# Reading a nanobody interface on ferrous iron transport protein A

The surface this nanobody covers on ferrous iron transport protein A, from an unclassified member of the Cyanobacteriota, consists mostly of β-strands flanked by helices. It offers a serine-rich turn, an exposed stretch of strand backbone, and a patch of leucines and methionines with arginines nearby.

Target sequence: MPLAKARAGDRLCIVSLRGNHHTIEHFHKMGFCPGTEVQVISRSLSGSVVVTIGDTRLGLGARMSQQVMVKV

Starting nanobody (VHH) sequence: QVQLVESGGGSVQAGGSLRLSCVASGDISDIFAIGWFRQAPGKEREGVAALLIEIKFPYYADSVKGRFTVSLDNAKNTVYLQMNSLKPEDTALYYCAAVDADFYQFGSRSSVSYWGQGTQVTVSA

The predicted pose of the binder on its target:
């Protein structure tokens, strides 16, 4: 499912990233790689999220959070 | 184009309080996150507190948690930093910072799109 559909408190694993090579490289530099665990801290109705990866806390807008595919 | 103007800096004794203000103007509808960084002499500029505007989710550096509170007044386009229980280690130039991308890593200077001029906070022992 897309990260934009996750709920606060979910602990999810990144499966894949959508987009062109530039978009995917940008995600990788931010720590969004397949196999990485993501904790969802908060989500807006639009699908914007606050997440943690390790000790790093990140805010993603709705467009970007739709491009990150995750599983339980 | 966004302009950020800080105010509220000054000198205070340890244990005291200050409230910083940052007024945002211009094309502010696209601002994703807004907050505060600080820089002491000889140190790197570090993230202090930030707020994602849509989610209204606050972030704080560990060194200020429980002492500092970030808040937003949408009617005045003003972000505040309430600083309580101030320590000499809090002495720094405090910068307002805004992000107009759709992504922000909390505490990251490279994500920042606009900086204010800075306001000095000095905490004496």

Residues are numbered sequentially along each chain, without an antibody numbering scheme. All structures and binding effects here are computed predictions, not measurements.

In the starting model, the binder's CDR3 loop runs alongside a target strand. Binder Asp102, Tyr104 and Phe106 form backbone hydrogen bonds with target Gly61, Gly59 and Arg57, respectively. Phe32 of CDR1 lies over the same strand, while CDR2 reaches toward the target's serines. Each trial applies its swaps to the working design, meaning the best so far, and is compared with it.

## Trial 1

The predicted verdict on p.Phe32Tyr + p.Phe106Tyr is strongly detrimental. In the working design, binder Phe32 rests on target Gly59, Leu60 and Gly61, and binder Phe106 on target Arg57 and Leu58. Each swap adds only a hydroxyl, yet the variant cannot be placed reliably on the target. Burying a hydroxyl without a partner may be costly at either site. Neither swap is kept.

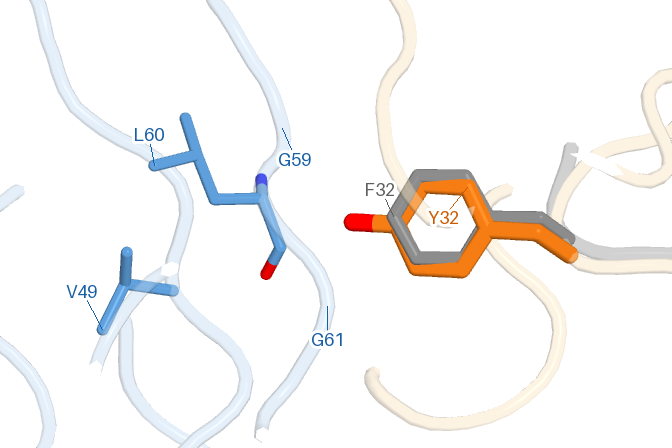
Binder p.Phe32Tyr, with the old side chain in gray, the new one in orange, and target Val49, Gly59, Leu60 and Gly61 in blue. Each close-up shows one of several predicted models, with close polar atoms joined by dashes; the text follows the consensus of the predictions, so the two can differ.

## Trial 2

The pair p.Tyr104Leu + p.Gln105His likely disfavors complex formation. Binder Leu104 retains the backbone hydrogen bond to target Gly59, and binder His105 sits against target Thr56 and Leu58, as glutamine does. These unchanged contacts do not explain the decline. The working design stands.

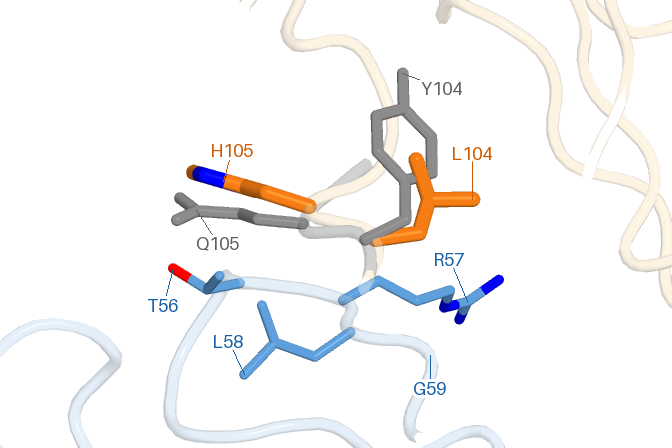
Binder p.Tyr104Leu + p.Gln105His beside target Thr56, Arg57, Leu58 and Gly59.

## Trial 3

In silico, p.Glu54Phe + p.Phe106Gly should sharply lower affinity for the target. Binder Glu54 hydrogen-bonds to target Ser46 and Ser48, which a phenylalanine side chain cannot do. Glycine at binder position 106 removes the ring covering target Arg57 and Leu58 and makes the backbone more flexible. Either change could explain why no dependable complex emerges, and both are discarded.

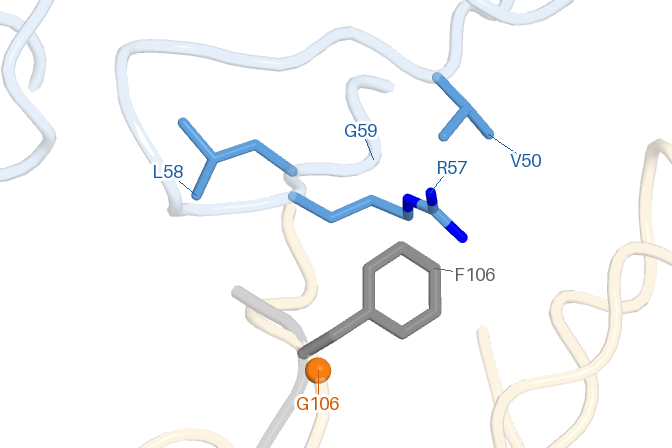
Binder p.Phe106Gly near target Val50, Arg57, Leu58 and Gly59.

## Trial 4

For p.Glu54Ser + p.Tyr104Ser, the computed verdict is a large loss. The variant's placement is uncertain, so only the old contacts guide us. Serine at binder position 54 may be too short to reach target Ser46 and Ser48. At binder position 104 it could still make the backbone bond to target Gly59, but it favors a strand shape less than tyrosine does. Both swaps are dropped.

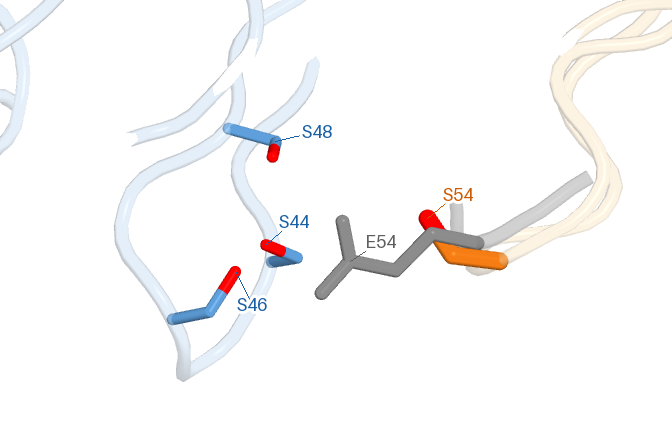
Binder p.Glu54Ser, overlaid on the earlier design's pose, with target Ser44, Ser46 and Ser48.

## Trial 5

The combination p.Asp102Tyr + p.Phe106Trp likely disfavors complex formation severely. Tyrosine removes the charge behind binder Asp102's salt bridge with target Arg63, while tryptophan brings a larger ring to the space beside target Arg57 and Leu58. Lost attraction and crowding are both plausible, but there is no trustworthy bound structure to separate them. The starting design remains in place.

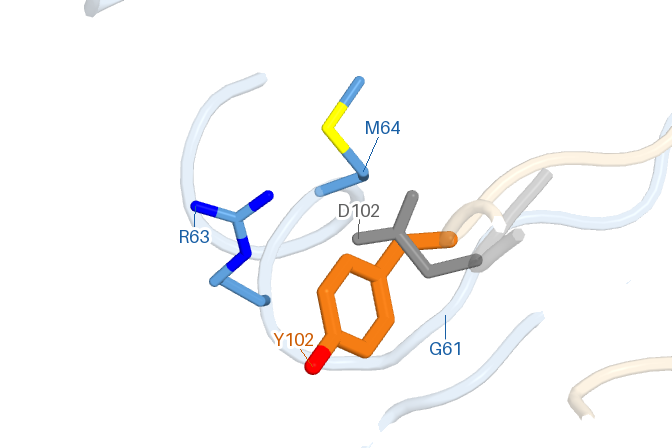
Binder p.Asp102Tyr with target Gly61, Arg63 and Met64.

## Trial 6

In silico, p.Ile55Val + p.Phe57Tyr should raise affinity for the target. Binder Ile55 touches target Ser48 and Val49, whereas the smaller valine meets Ser42, Ser48 and Val50. Binder Tyr57 stays on target Ile41 and Ser42 but gives up Val50, and binder Glu54 stops leaning on target Ser44. CDR2 may be settling into a better fit, though neither swap can be credited alone. Both enter the working design.

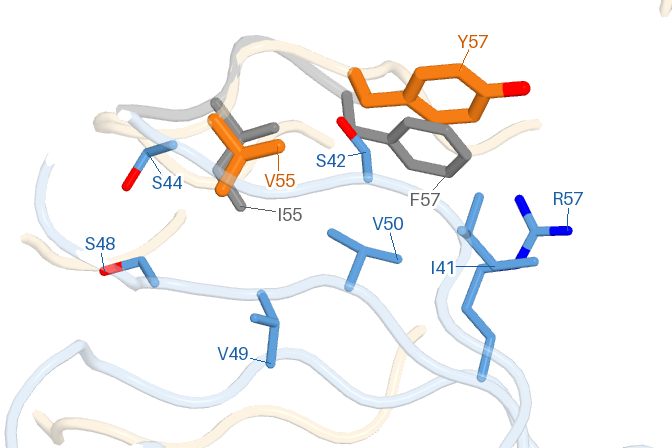
Binder p.Ile55Val + p.Phe57Tyr among target Ile41, Ser42, Ser48, Val49 and Val50.

## Trial 7

The modelled verdict on p.Phe32Trp + p.Asp102Tyr + p.Phe103Ser + p.Tyr104Arg is highly unfavorable. These swaps enlarge the ring over target Gly59 to Gly61, remove the acid facing target Arg63, and strip away the ring contacting target Met30, Leu58, Leu60 and Met64. They also put a charge on the residue paired with target Gly59. With no reliable complex, the cause stays unresolved, and none is retained.

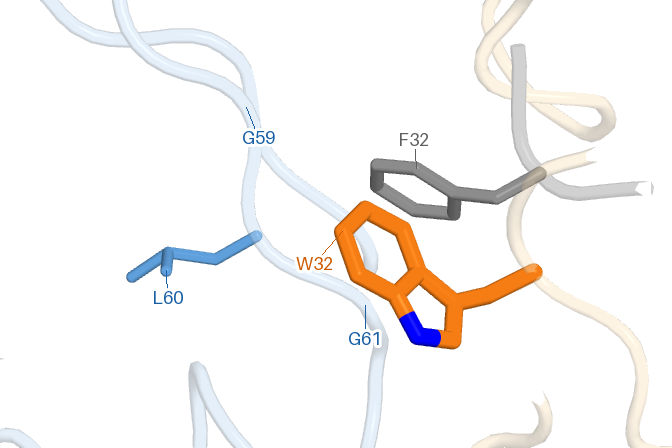
Binder p.Phe32Trp over target Gly59, Leu60 and Gly61.

## Trial 8

Together, p.Phe32His + p.Phe106Trp are predicted to disfavor complex formation greatly. Histidine offers a smaller, more polar ring to target Gly59, Leu60 and Gly61. Binder Phe106 by now touches target Val50 as well as Arg57 and Leu58, and tryptophan may fit that space poorly. The variant finds no convincing position on the target and is set aside.

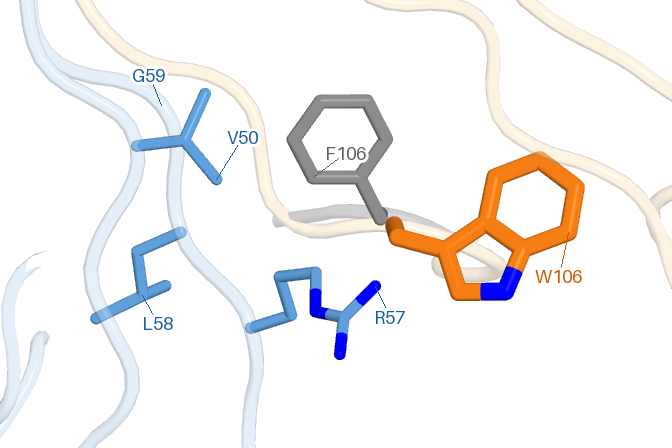
Binder p.Phe106Trp beside target Val50, Arg57, Leu58 and Gly59.

## Trial 9

In silico, p.Pro58Arg + p.Asp102Glu + p.Phe103Glu + p.Ser111Asp should leave affinity about the same. Binder Glu102 preserves the salt bridge to target Arg63. Binder Glu103 loses the ring's contacts with target Leu58 and Leu60, but keeps Met30 and Met64 and hydrogen-bonds to His26. Binder Tyr57 trades target Ser42 for packing and a hydrogen bond with target Arg57, while binder Arg58 and Asp111 make no lasting contact. New polar interactions may offset the lost hydrophobic ones. The working design is unchanged.

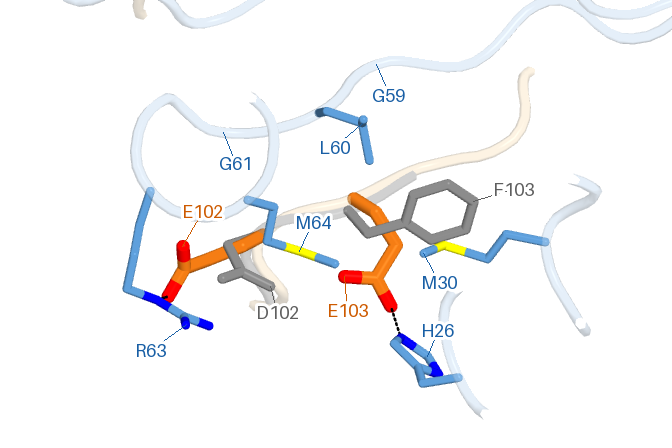
Binder p.Asp102Glu + p.Phe103Glu with target His26, Met30, Gly61, Arg63 and Met64.

## Trial 10

For p.Val55Phe + p.Tyr104Lys, the predicted verdict is strongly detrimental. Binder Val55 nestles among target Ser42, Ser48 and Val50, where a phenyl ring may be too bulky. Lysine could in principle preserve the backbone bond to target Gly59, but the modelled complex is too uncertain to tell. Neither swap goes forward.

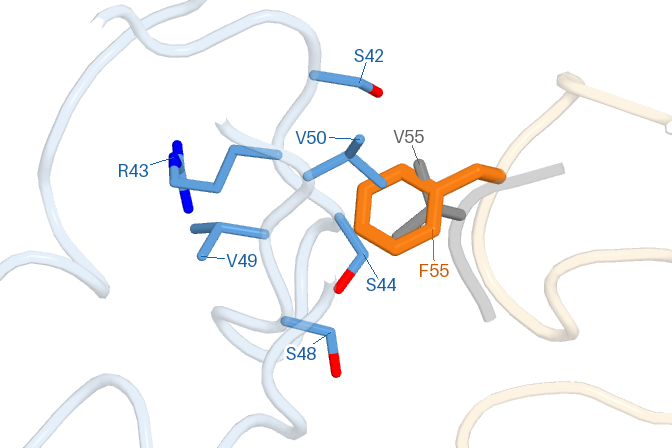
Binder p.Val55Phe facing target Ser42 to Ser44 and Ser48 to Val50.

## Trial 11

The set p.Ile53Pro + p.Glu54Asp + p.Asp102Glu + p.Gln105Arg likely favors complex formation. Binder Asp54 hydrogen-bonds to target Ser44 in addition to Ser46 and Ser48, suggesting that the shorter acid suits this turn. Binder Glu102 keeps the salt bridge to target Arg63 and also lies against that residue.

Binder Arg105 inherits glutamine's contacts with target Thr56 and Leu58, binder Pro53 has no stable contact, and binder Phe103 loses touch with target Met64. The individual contributions are unknown, and all four swaps join the working design.

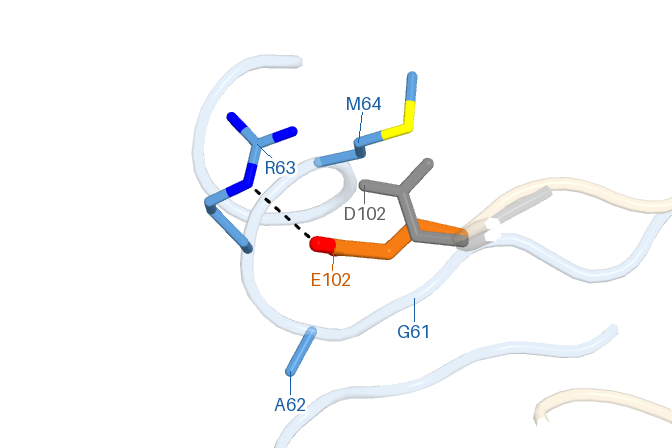
Binder p.Asp102Glu alongside target Gly61, Ala62, Arg63 and Met64.

## Trial 12

In silico, p.Ile34Leu + p.Ser111Asp should not appreciably alter affinity. Neither binder position holds a persistent contact with the target before or after the swap, which fits the neutral result. Binder Phe103 slips off target Leu60 without evident net cost. The pair is not adopted in this trial.

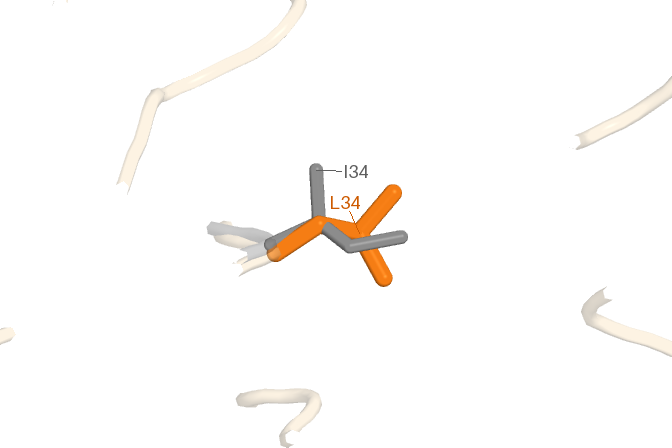
Binder p.Ile34Leu, with no target residue close enough to draw.

## Trial 13

The computed verdict on p.Ser29Pro + p.Ile34Leu + p.Pro58Lys + p.Ser111Asp is beneficial. None of the new residues steadily touches the target, and the outgoing binder Pro58 only grazes target Arg57. Elsewhere, binder Val55 gains target Arg43. Binder Glu102 loses its salt bridge to target Arg63, but hydrogen-bonds to that residue's backbone and settles against target Gly61.

The effect is probably indirect, perhaps through loop shape. Trial 12 hints that the swaps at binder positions 29 or 58 matter, alone or with the others. All four are carried forward.

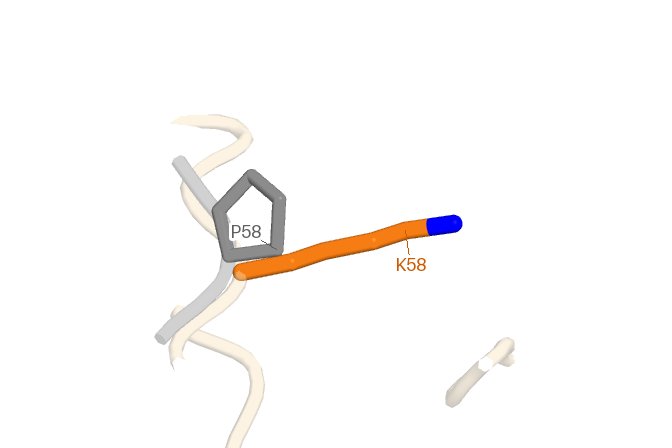
Binder p.Pro58Lys, with no target residue near enough to show.

## Trial 14

The combination p.Val55Thr + p.Tyr57Phe + p.Phe103Met + p.Arg105Tyr likely disfavors complex formation by a wide margin. Binder Met103 adds target His26, Phe27, Leu60 and Met64 to the ring's former contacts, and binder Tyr105 hydrogen-bonds to the backbone of target Met30. However, binder Thr55 loses target Ser42 and Arg43, and binder Phe57 lacks the packing and hydrogen bond that tyrosine now makes with target Arg57. The CDR2 losses may outweigh the CDR3 gains, so new contacts alone are a poor guide. The variant is dropped.

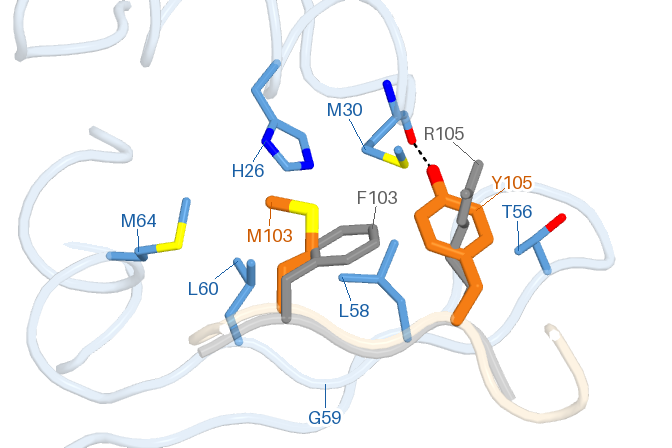
Binder p.Phe103Met + p.Arg105Tyr among target His26, Met30, Thr56, Leu58, Leu60 and Met64.

## Trial 15

In silico, p.Phe103Asn + p.Phe106Ser should lower affinity substantially. Binder Asn103 hydrogen-bonds to target His26 and touches Met30 and Met64, but leaves Leu58. Binder Ser106 bonds to the backbone of target Arg57 yet loses Val50 and Leu58. Binder Glu102 regains its salt bridge, while binder Val55 shifts from target Ser42 and Arg43 toward Val49. The polar gains apparently cannot pay for the lost hydrophobic packing, and the working design keeps both rings.

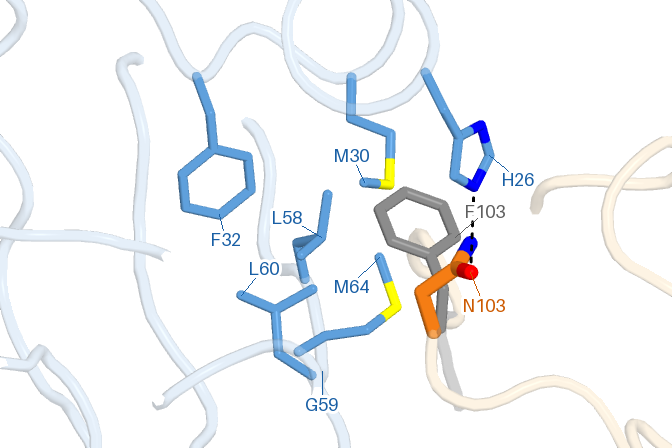
Binder p.Phe103Asn near target His26, Met30, Leu58, Leu60 and Met64.

## Trial 16

For p.Leu52His + p.Asp54His + p.Tyr57His + p.Phe106Tyr, the predicted verdict is a steep decline. Binder His54 merely brushes target Ser44, giving up aspartate's hydrogen bonds to the serines. Binder His57 loses the hydrogen bond to target Arg57, and binder Tyr106 no longer covers target Leu58. Binder position 52 only skims target Val50 and Gly59 with either residue. The lost hydrogen bonds are a plausible cause, though not an isolated one. No swap is kept.

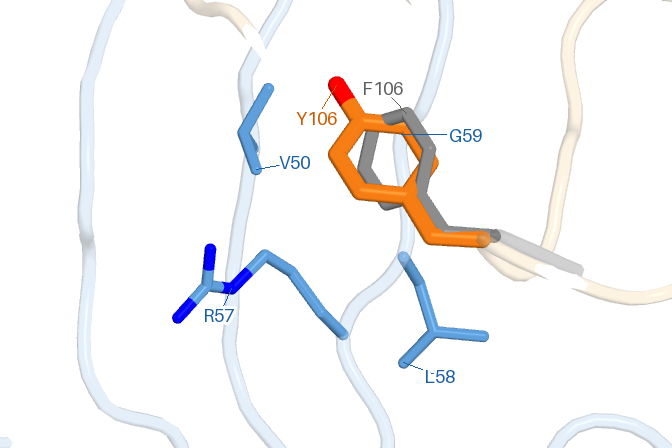
Binder p.Phe106Tyr with target Val50, Arg57, Leu58 and Gly59.

## Trial 17

The pair p.Tyr57Asn + p.Tyr104Phe is expected to disfavor complex formation strongly. Binder Asn57 still touches target Val50, but seems too short to lie against or hydrogen-bond to target Arg57. Binder Phe104 preserves the backbone bond to target Gly59. The contacts point toward binder position 57, although a role for Tyr104's hydroxyl cannot be excluded. Both tyrosines stay.

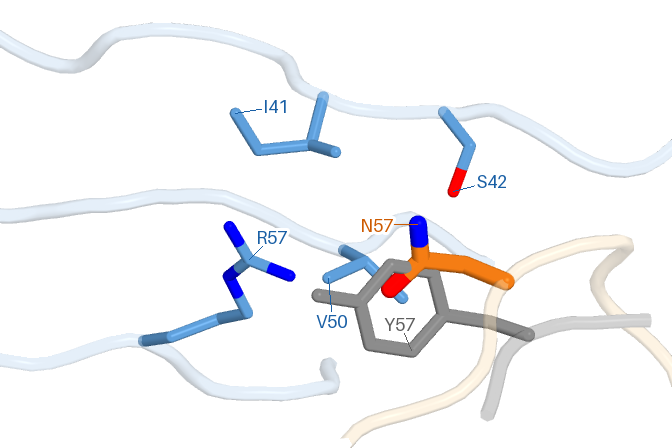
Binder p.Tyr57Asn beside target Ile41, Ser42, Val50 and Arg57.

## Trial 18

In silico, p.Asp54Asn + p.Tyr57Asp + p.Phe103Tyr + p.Tyr104Arg should greatly reduce affinity. The swaps neutralize the acid at the target's serines, remove the ring on target Val50 and Arg57, add a hydroxyl near target Met30 and Leu58, and put a charge on the partner of target Gly59. Any could contribute, and no credible bound arrangement is available to show which. The working design stands.

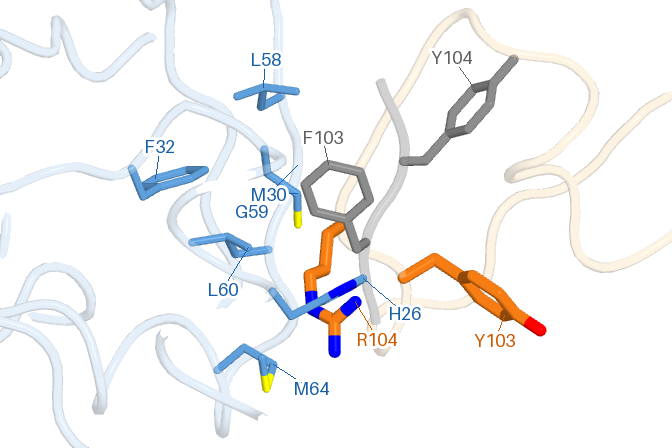
Binder p.Phe103Tyr + p.Tyr104Arg near target His26, Met30, Leu58, Gly59 and Met64.

## Trial 19

The modelled verdict on p.Phe32Leu + p.Phe103Val + p.Tyr104Phe + p.Arg105Ala is severely detrimental. Binder Leu32 hardly reaches target Gly59 to Gly61, binder Val103 exchanges target Leu58 for Leu60, and binder Ala105 loses target Thr56. Binder Phe104 keeps its backbone bond, but binder Glu102 loses its packing against target Gly61 and its bond to the Arg63 backbone. The smaller side chains probably leave the strand loosely covered, and none is adopted.

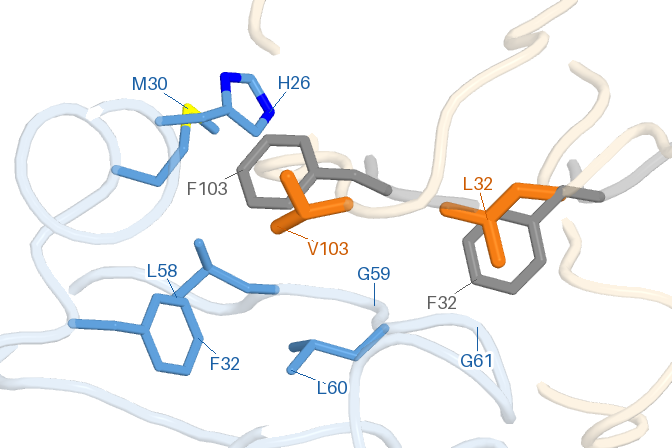
Binder p.Phe32Leu + p.Phe103Val with target His26, Met30 and Leu58 to Gly61.

## The resulting design

The overall best is the working design from trial 13, predicted to be far better than the start. It combines the swaps of trials 6, 11 and 13: p.Ser29Pro + p.Ile34Leu + p.Ile53Pro + p.Glu54Asp + p.Ile55Val + p.Phe57Tyr + p.Pro58Lys + p.Asp102Glu + p.Gln105Arg + p.Ser111Asp.

Final sequence: QVQLVESGGGSVQAGGSLRLSCVASGDIPDIFALGWFRQAPGKEREGVAALLPDVKYKYYADSVKGRFTVSLDNAKNTVYLQMNSLKPEDTALYYCAAVDAEFYRFGSRSDVSYWGQGTQVTVSA

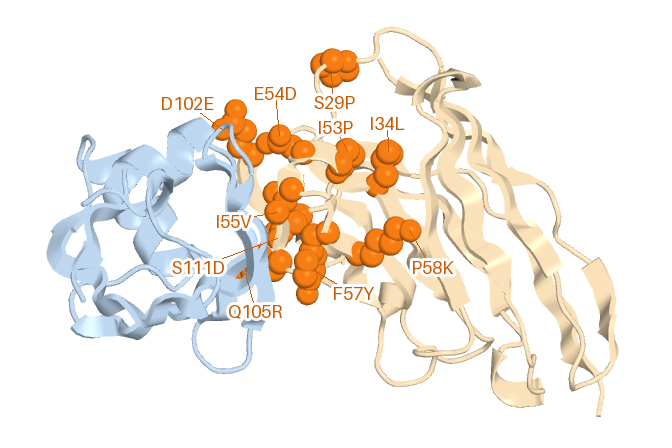
The whole final complex, with the target in pale blue, the binder in pale orange, and side chains that differ from the start as orange spheres.

## What this target wants

The predictions favor a CDR3 whose backbone at positions 102, 104 and 106 pairs with target Gly61, Gly59 and Arg57. Around that pairing, they favor binder Phe32 over the target's glycines and binder Phe106 against target Val50, Arg57 and Leu58. They also favor an acid at binder position 102 near target Arg63, tyrosine at binder position 104, and a long side chain such as binder Arg105 across target Thr56 and Leu58. Binder Phe103 suits target Met30 and Leu58, although glutamate is tolerated there in one combination.

In CDR2, the favored residues are binder Asp54 for the serine turn, a compact binder Val55 beside it, and binder Tyr57, which offers both a ring and a hydrogen bond to target Arg57. Swaps outside the contact surface can also help.

Because swaps always come in groups, the warnings for individual positions are inferences. On the binder, the predictions argue against replacing Phe32, Tyr104 or Phe106, even with other aromatics. They also argue against removing the acids at 54 and 102, adding bulk at 55, or shortening the side chain at 57.